Mutational analysis of a nanobody designed against a peptidase A2 domain-containing protein

Target, a peptidase A2 domain-containing protein from Chloroflexota: MGTFRVQIEVGDPQGERFLAVEALVDTGATNTTLPSPLLASLGVTPHTTTVFELADGRELELGVGRTWVRVNGLQEFTQVVFASEGTEPILGAVTLEEMGLAVDPVKRRLQPVRKYLM

Starting nanobody binder, numbered sequentially along the chain: EVQLVESGGGLVRAGGSLRLSCAASLRTSKIIIVRMGWFRQDPGKEREFVAAIMLLLDTTSYPDSVKGRFTISKDNARNAVYLQMNNLKPEDTAVYYCAVSNFWQALEEYYAYWGQGTQVTVSS

Here is the predicted structure of the unmutated complex.
């Protein structure tokens, strides 16, 4: 319920060409998740697989790779999960942290945040 | 930017065929054209979806009103798409527009670049 959508761009591994995607910002999702055919069309291949536990307790093994994501004028070479074709694109918490972005839940938008070196 | 030029419209008798062409002028190196489509509109009516091809996956989509009669195809060497229209009916009379989207999602609102249109007239 505290989710909203933003336009992001997803690029090829060289960062040369990008396509646009409307993605759900979901603070309950760790990983940015994109349809496998979208990633394949950009020439992105998984470098490993990971087991994910679904809300109902089932396990699902999905590919994991990295590519460029742009949002709000920022870009990052970030981890992406290869999901089935019908899966809604999700902009996840790891990518937001890498970009120094947080959710403003009142205005339902992304905002810059301070980064701390620890 | 993307500029689109349609051609191939004209006057044809019912039962006939036409092939529409849409050539894209691709000056930008930074965006990916994901989808090209055809739409049509009669004066005073709402614009109607006719056909689309998702260039990255070669998948096509048609409404029931034209399925089996119209075929969209692409030519990557020419950066062009074609609409082969067979067994034309008077109700297919309209201005036909080519349009392009760089979005993964297939909503009409994501088509940001439009051609000027080409008239197709089907006489009985």
């Amino acid at each position: 319920m505290g989710t909203f959508r933003v336009q992001i761009e997803v690029g090829d591994p060289q960062g040369e060409r990008f396509l646009a995607v409307e993605a759900l910002v979901d603070t309950g999702a760790t990983n940015t998740t994109l349809p496998s055919p979208l990633l394949a069309s950009l020439g992105v291949t998984p470098h490993t697989t990971t087991v994910f536990e679904l809300a109902d307790g089932r396990e699902l093994e999905l590919g994991v790779g990295r590519t460029w994501v742009r949002v709000n004028g920022l870009q990052e070479f970030t981890q992406v999960v290869f999901a089935s074709e019908g899966t809604e694109p999700i902009l996840g918490a790891v990518t937001l942290e890498e970009m120094g972005l947080a959710v403003d839940p009142v205005k339902r938008r992304l905002q810059p945040v301070r980064k701390y070196l620890m | 930017e993307v500029q689109l030029v349609e051609s191939g419209g004209g006057l044809v008798r019912a039962g006939g065929s036409l092939r529409l062409s849409c050539a894209a002028s691709l000056r930008t190196s930074k965006i990916i054209i994901v989808r090209m489509g055809w739409f049509r509109q009669d004066p005073g009516k709402e614009r109607e979806f006719v056909a689309a091809i998702m260039l990255l996956l070669d998948t096509t989509s048609y409404p029931d009103s034209v399925k089996g009669r119209f075929t969209i195809s692409k030519d990557n060497a020419r950066n062009a798409v074609y609409l082969q229209m067979n067994n034309l009916k008077p109700e297919d009379t309209a201005v036909y527009y080519c349009a392009v989207s760089n979005f993964w999602q297939a909503l009409e609102e994501y088509y940001a670049y439009w051609g000027q249109g080409t008239q197709v007239t089907v006489s009985s």

All structures and binding outcomes described here are computed, not measured.

Round 1 mutates the binder from Q to V at position 105 and Y to N at position 110. Both original CDR3 residues rest against target E22, with Q105 hydrogen bonding to its backbone and Y110 also bonding to it. Should the binder carry these mutations, its predicted affinity will fall sharply. No reliable pose emerges, possibly because the bonds to E22 help position the loop.

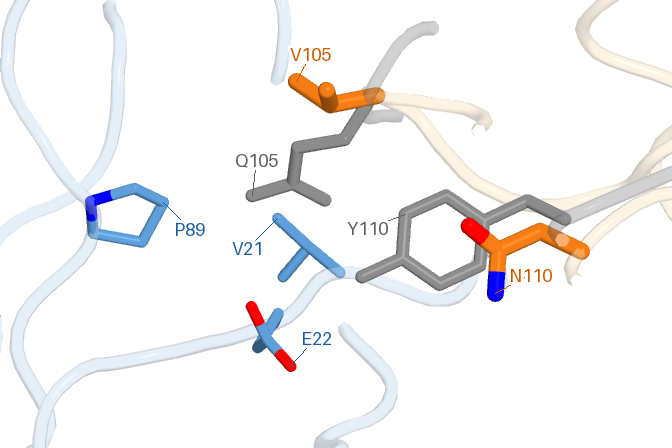
Q to V at position 105 and Y to N at position 110, with old side chains gray, new ones orange and target V21, E22 and P89 blue. Dashes in these pictures mark polar contacts in a single prediction; the text goes by what most predictions agree on, which may be fewer bonds.

Round 2 changes L to D at position 56 in CDR2 and Y to H at position 110, where the original residues contact target S41 and E22, respectively. The computed binding verdict: worsened. Binder D56 still meets S41, but H110 only grazes E22. The lost hydrogen bond, the new charge at 56 or both may be responsible.

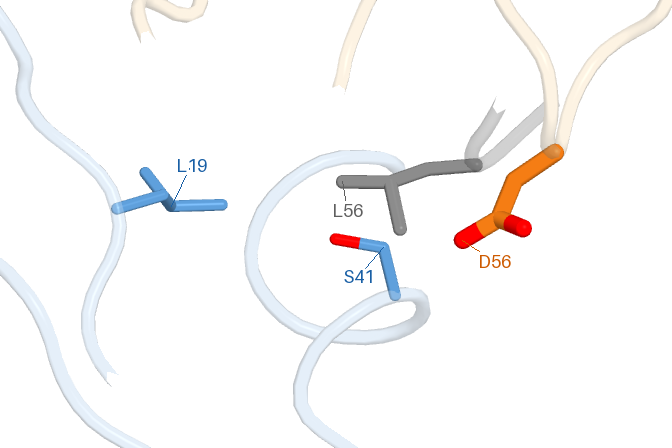
L to D at position 56, with target L19 and S41.

Round 3 changes W to I at position 104 and Q to Y at position 105. Binder W104 forms a backbone hydrogen bond with target A20 and lies against the helical residues P37 and L38, while Q105 engages target E22. Consider this pair, which tends to worsen modelled binding greatly. The variant cannot be placed with confidence. Isoleucine may cover the helix poorly, or tyrosine may not fit beside E22.

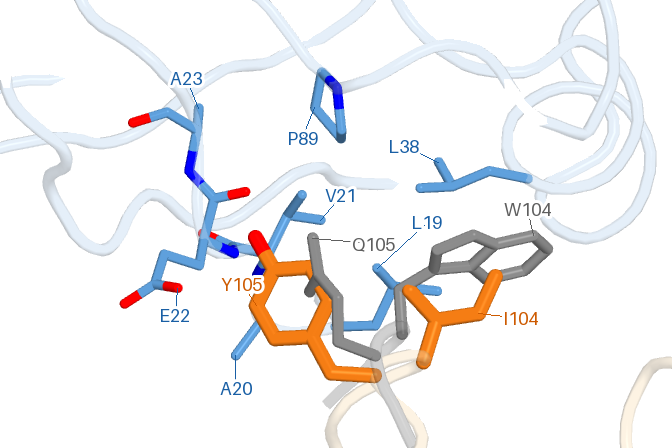
W to I at position 104 and Q to Y at position 105, overlaid on the earlier pose, with target A20, E22 and L38.

Round 4 changes L to K at position 107, a CDR3 site with no consistent target contact. Basically, the mutation pushes predicted binding upward. K107 forms a salt bridge with target E22, so a complementary charge probably turns an idle position into a useful one. This variant becomes the parent, the design on which further mutations are made.

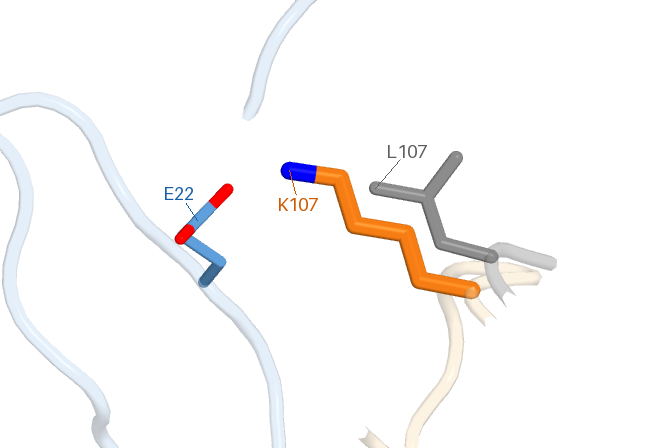
L to K at position 107, with target E22.

Round 5 changes F to Y at position 103, where the ring sits against target Q7 and A20. Should the binder carry this tyrosine, its expected affinity will hold about steady. Y103 keeps both contacts and adds a hydrogen bond to Q7, whose benefit may be offset by removing water from the polar groups. The parent is retained.

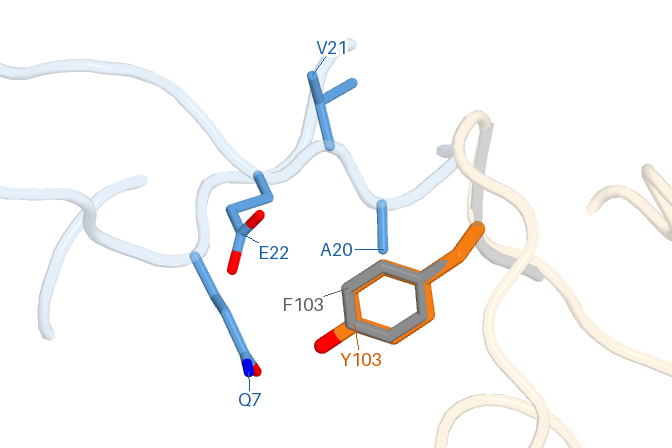
F to Y at position 103, with target Q7 and A20.

Round 6 changes I to M at position 32 and F to V at position 103. Binder I32, in CDR1, lies along target R17, F18 and L19 and bonds to the F18 backbone, while F103 touches target Q7 and A20. For this pair, the predicted verdict is weaker binding. M32 additionally reaches target L42, whereas V103 loses Q7. Valine may be too short, although its effect is not isolated.

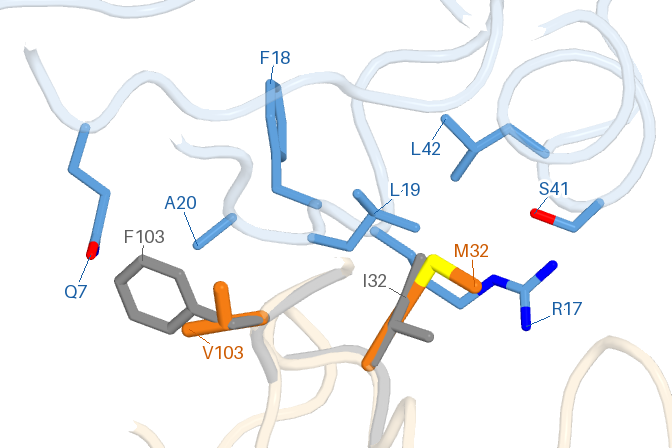
I to M at position 32 and F to V at position 103, with target Q7, F18, A20 and L42.

Round 7 changes S to D at position 29 and F to W at position 103. The serine only brushes target E16 and R17, and the phenylalanine meets Q7 and A20. Consider these mutations, which tend to leave computed binding alone. Binder D29 stays peripheral and W103 extends to target V21 and E22, but binder K30 loses its backbone bond to target F18. Gains and losses may cancel, and neither mutation is kept.

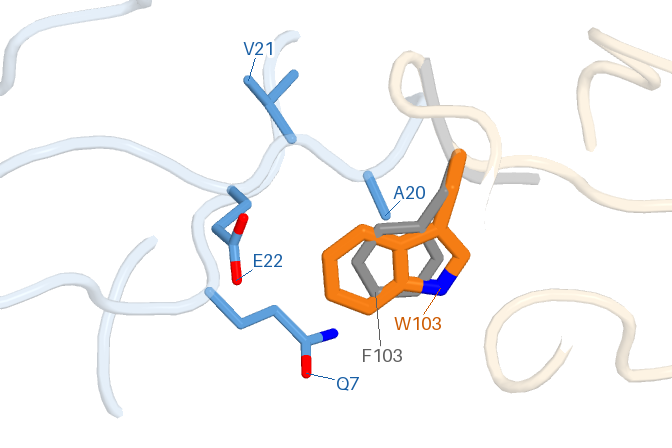
F to W at position 103, with target Q7, A20, V21 and E22.

Round 8 changes F to V at position 103 and Y to K at position 110, replacing the ring on target Q7 and A20 and a hydrogen bond partner of E22. In essence, the pair pushes predicted binding steeply downward. V103 retains only A20, K110 bonds to Q7 instead of E22, and binder W104 picks up target V21. The new contacts apparently cannot replace those of the two aromatic residues.

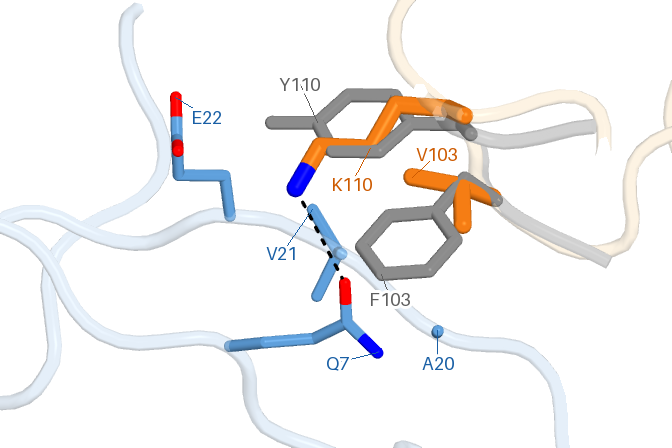
F to V at position 103 and Y to K at position 110, with target Q7, A20 and E22.

Round 9 changes I to Y at position 31, which skims target R17 and F18, and F to Y at position 103, beside target Q7 and A20. Should the binder carry both, its predicted affinity will rise. Y103 bonds to Q7 and adds target V21, Y31 merely grazes R17, and binder K30 loses its backbone bond to F18. Since Y103 alone is neutral in round 5, Y31 probably contributes, independently or together with Y103, though its contacts do not show how. Both mutations enter the parent.

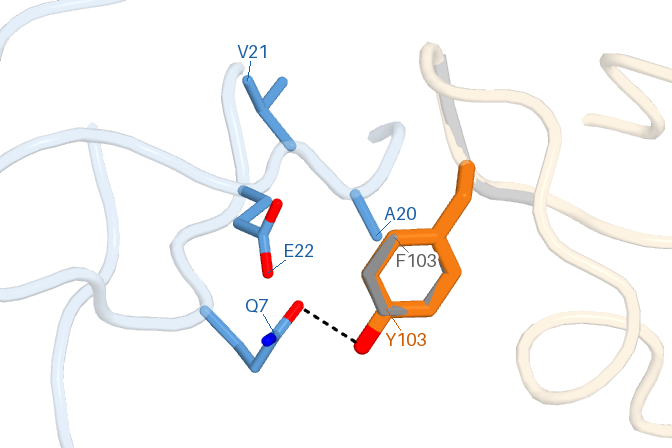
F to Y at position 103, with target Q7, A20 and V21.

Round 10 changes N to T at position 102 and W to Y at position 104. Both original residues pair with the backbone of target A20, and the tryptophan also covers P37 and L38. The modelled binding verdict: much worsened. The A20 bonds persist, and binder K30 and I32 gain backbone bonds to target F18. However, Y104 touches target P35 in place of P37, and binder Y103 loses target V21. Backbone pairing thus seems insufficient, and the smaller ring may suit the helix less well, although T102 could also contribute.

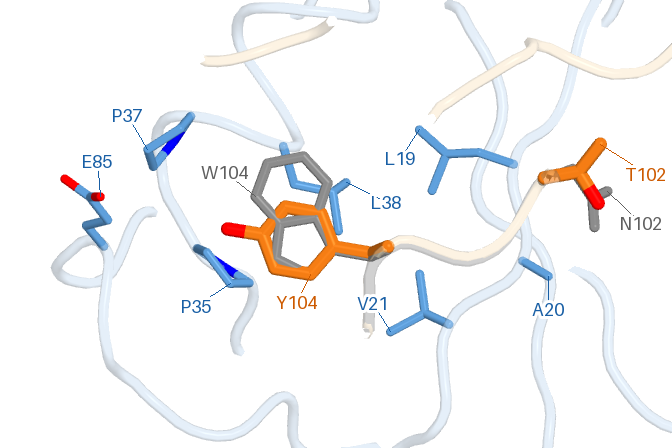
W to Y at position 104 and N to T at position 102, with target A20, P35, P37 and L38.

Round 11 changes T to N at position 28, which has no lasting target contact, and L to I at position 56, which touches target S41. Consider this combination, which tends to improve predicted binding. N28 remains uninvolved, while I56 reaches target P37 as well as S41. Branching nearer the backbone may fit this helix better, though a role for N28 is not excluded. Both mutations are carried forward.

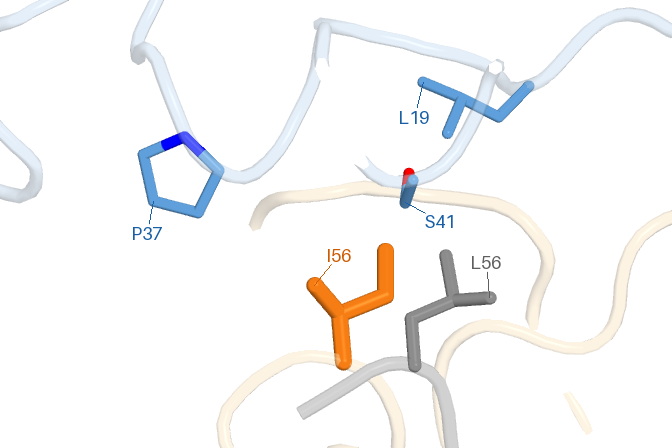
L to I at position 56, with target L19, P37 and S41.

Round 12 changes V to Y at position 34 and Y to W at position 110. The valine rests on target L19, and the original tyrosine bonds to target E22. Basically, these mutations push computed binding far downward. No dependable pose is found. Crowding at L19 and loss of the hydroxyl at 110 are both plausible causes.

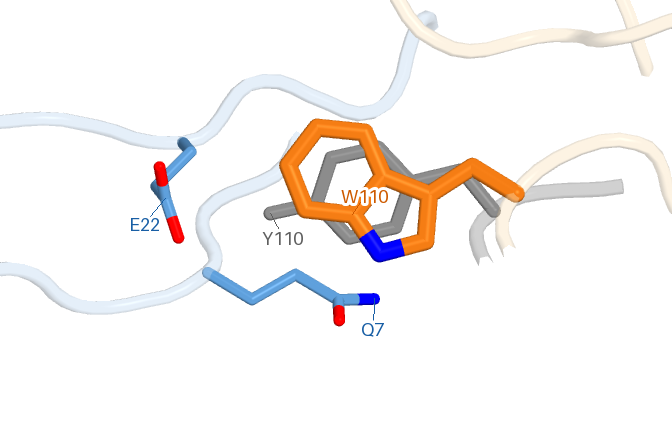
Y to W at position 110, with target Q7 and E22.

Round 13 changes Q to N at position 105, where glutamine lies against target E22 and bonds to its backbone. Should the binder carry the shorter amide, its expected affinity will fall. N105 makes the same contacts, so these do not explain the decline. One methylene less may leave the hydrogen bond with poorer geometry.

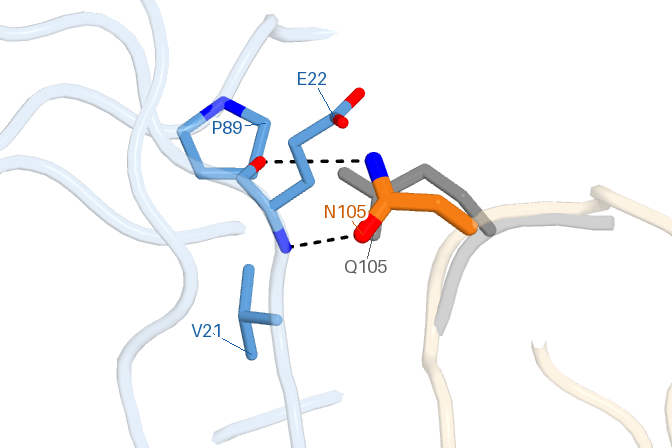
Q to N at position 105, with target V21, E22 and P89.

Round 14 changes Y to V at position 31, where tyrosine makes only glancing contact with target R17. The predicted binding verdict: worsened. V31 lightly touches target R17 and F18. The result supports a preference for tyrosine here, again without an evident basis in the contacts.

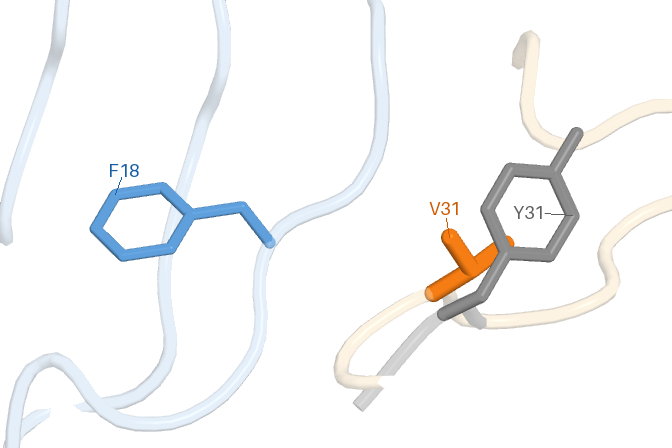
Y to V at position 31, with target F18.

Round 15 changes I to L at position 32, which lies along target R17 to L19, and I to T at position 56, which meets target P37 and S41. Consider these substitutions, which tend to worsen modelled binding. L32 gains a backbone bond to F18 but packs only against L19, and T56 loses P37. Binder L57 and W104 also lose target E85 and P35, respectively. Reduced packing is the likely cost.

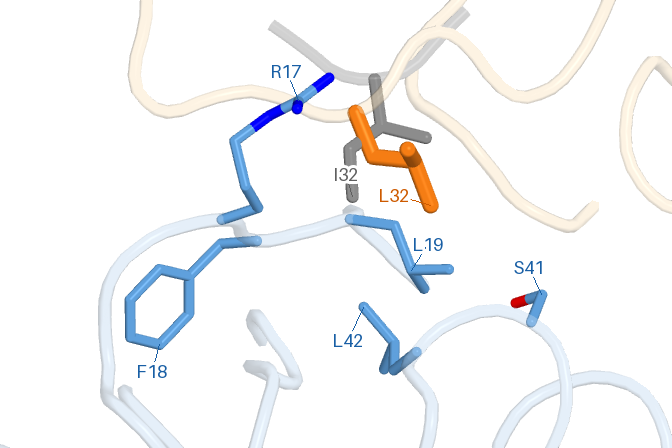
I to L at position 32, with target R17, F18 and L19.

Round 16 changes Y to H at position 31, at the fringe of target R17, and I to L at position 56, against target P37 and S41. In short, the pair pushes predicted binding strongly downward. H31 makes a backbone hydrogen bond to R17, and binder K30 and I32 bond to the backbone of target F18, but L56 loses P37. Giving up both Y31 and the closer helix contact may outweigh the added bonds.

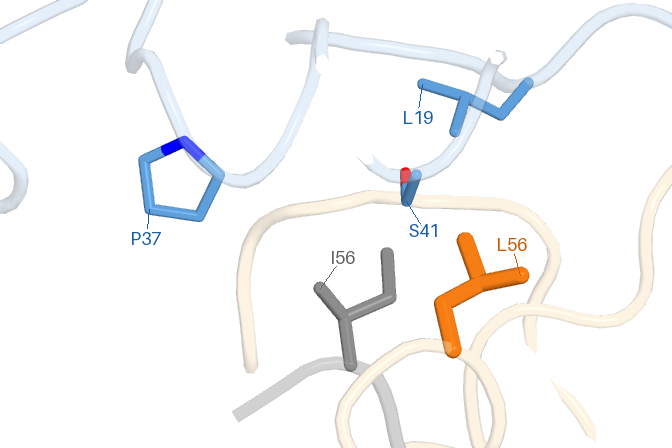
I to L at position 56, with target L19, P37 and S41.

The best design is the parent from round 11, which differs from the start by N28, Y31, I56, Y103 and K107. It has a confidently modelled interface and is predicted to bind far better than the starting nanobody.

Final sequence: EVQLVESGGGLVRAGGSLRLSCAASLRNSKYIIVRMGWFRQDPGKEREFVAAIMLILDTTSYPDSVKGRFTISKDNARNAVYLQMNNLKPEDTAVYYCAVSNYWQAKEEYYAYWGQGTQVTVSS

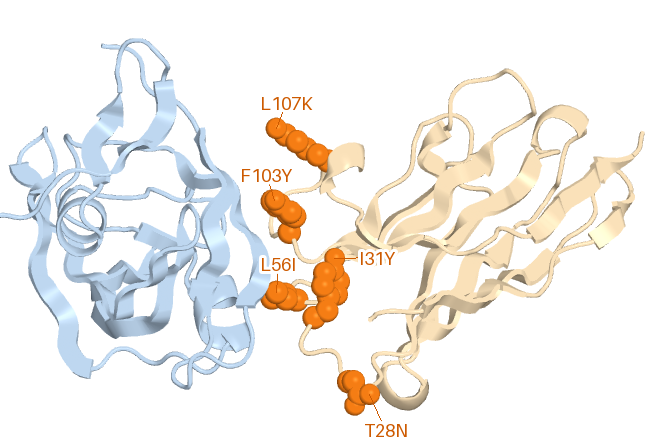
The final complex, with the target pale blue, the binder pale orange and side chains that differ from the start as orange spheres.

The predictions favor a binder whose CDR3 pairs with the strand at target A20 through the backbones of positions 102 and 104, with an aromatic ring at 103 against target Q7 and tryptophan at 104 against target P35, P37 and L38. Target E22 is best served by glutamine at binder position 105, lysine at 107 and tyrosine at 110. Aliphatic side chains supply much of the rest, with binder I32 and V34 on target L19 and binder I56 and L57 on target P37. Tyrosine is also favored at 31 despite its marginal contact. The predictions disfavor shortening Q105 and, on the evidence of paired mutations only, valine at 103, a smaller residue at 104, bulk at 34, a polar residue at 56 and replacement of Y110. They also argue against trading side chain packing for additional hydrogen bonds.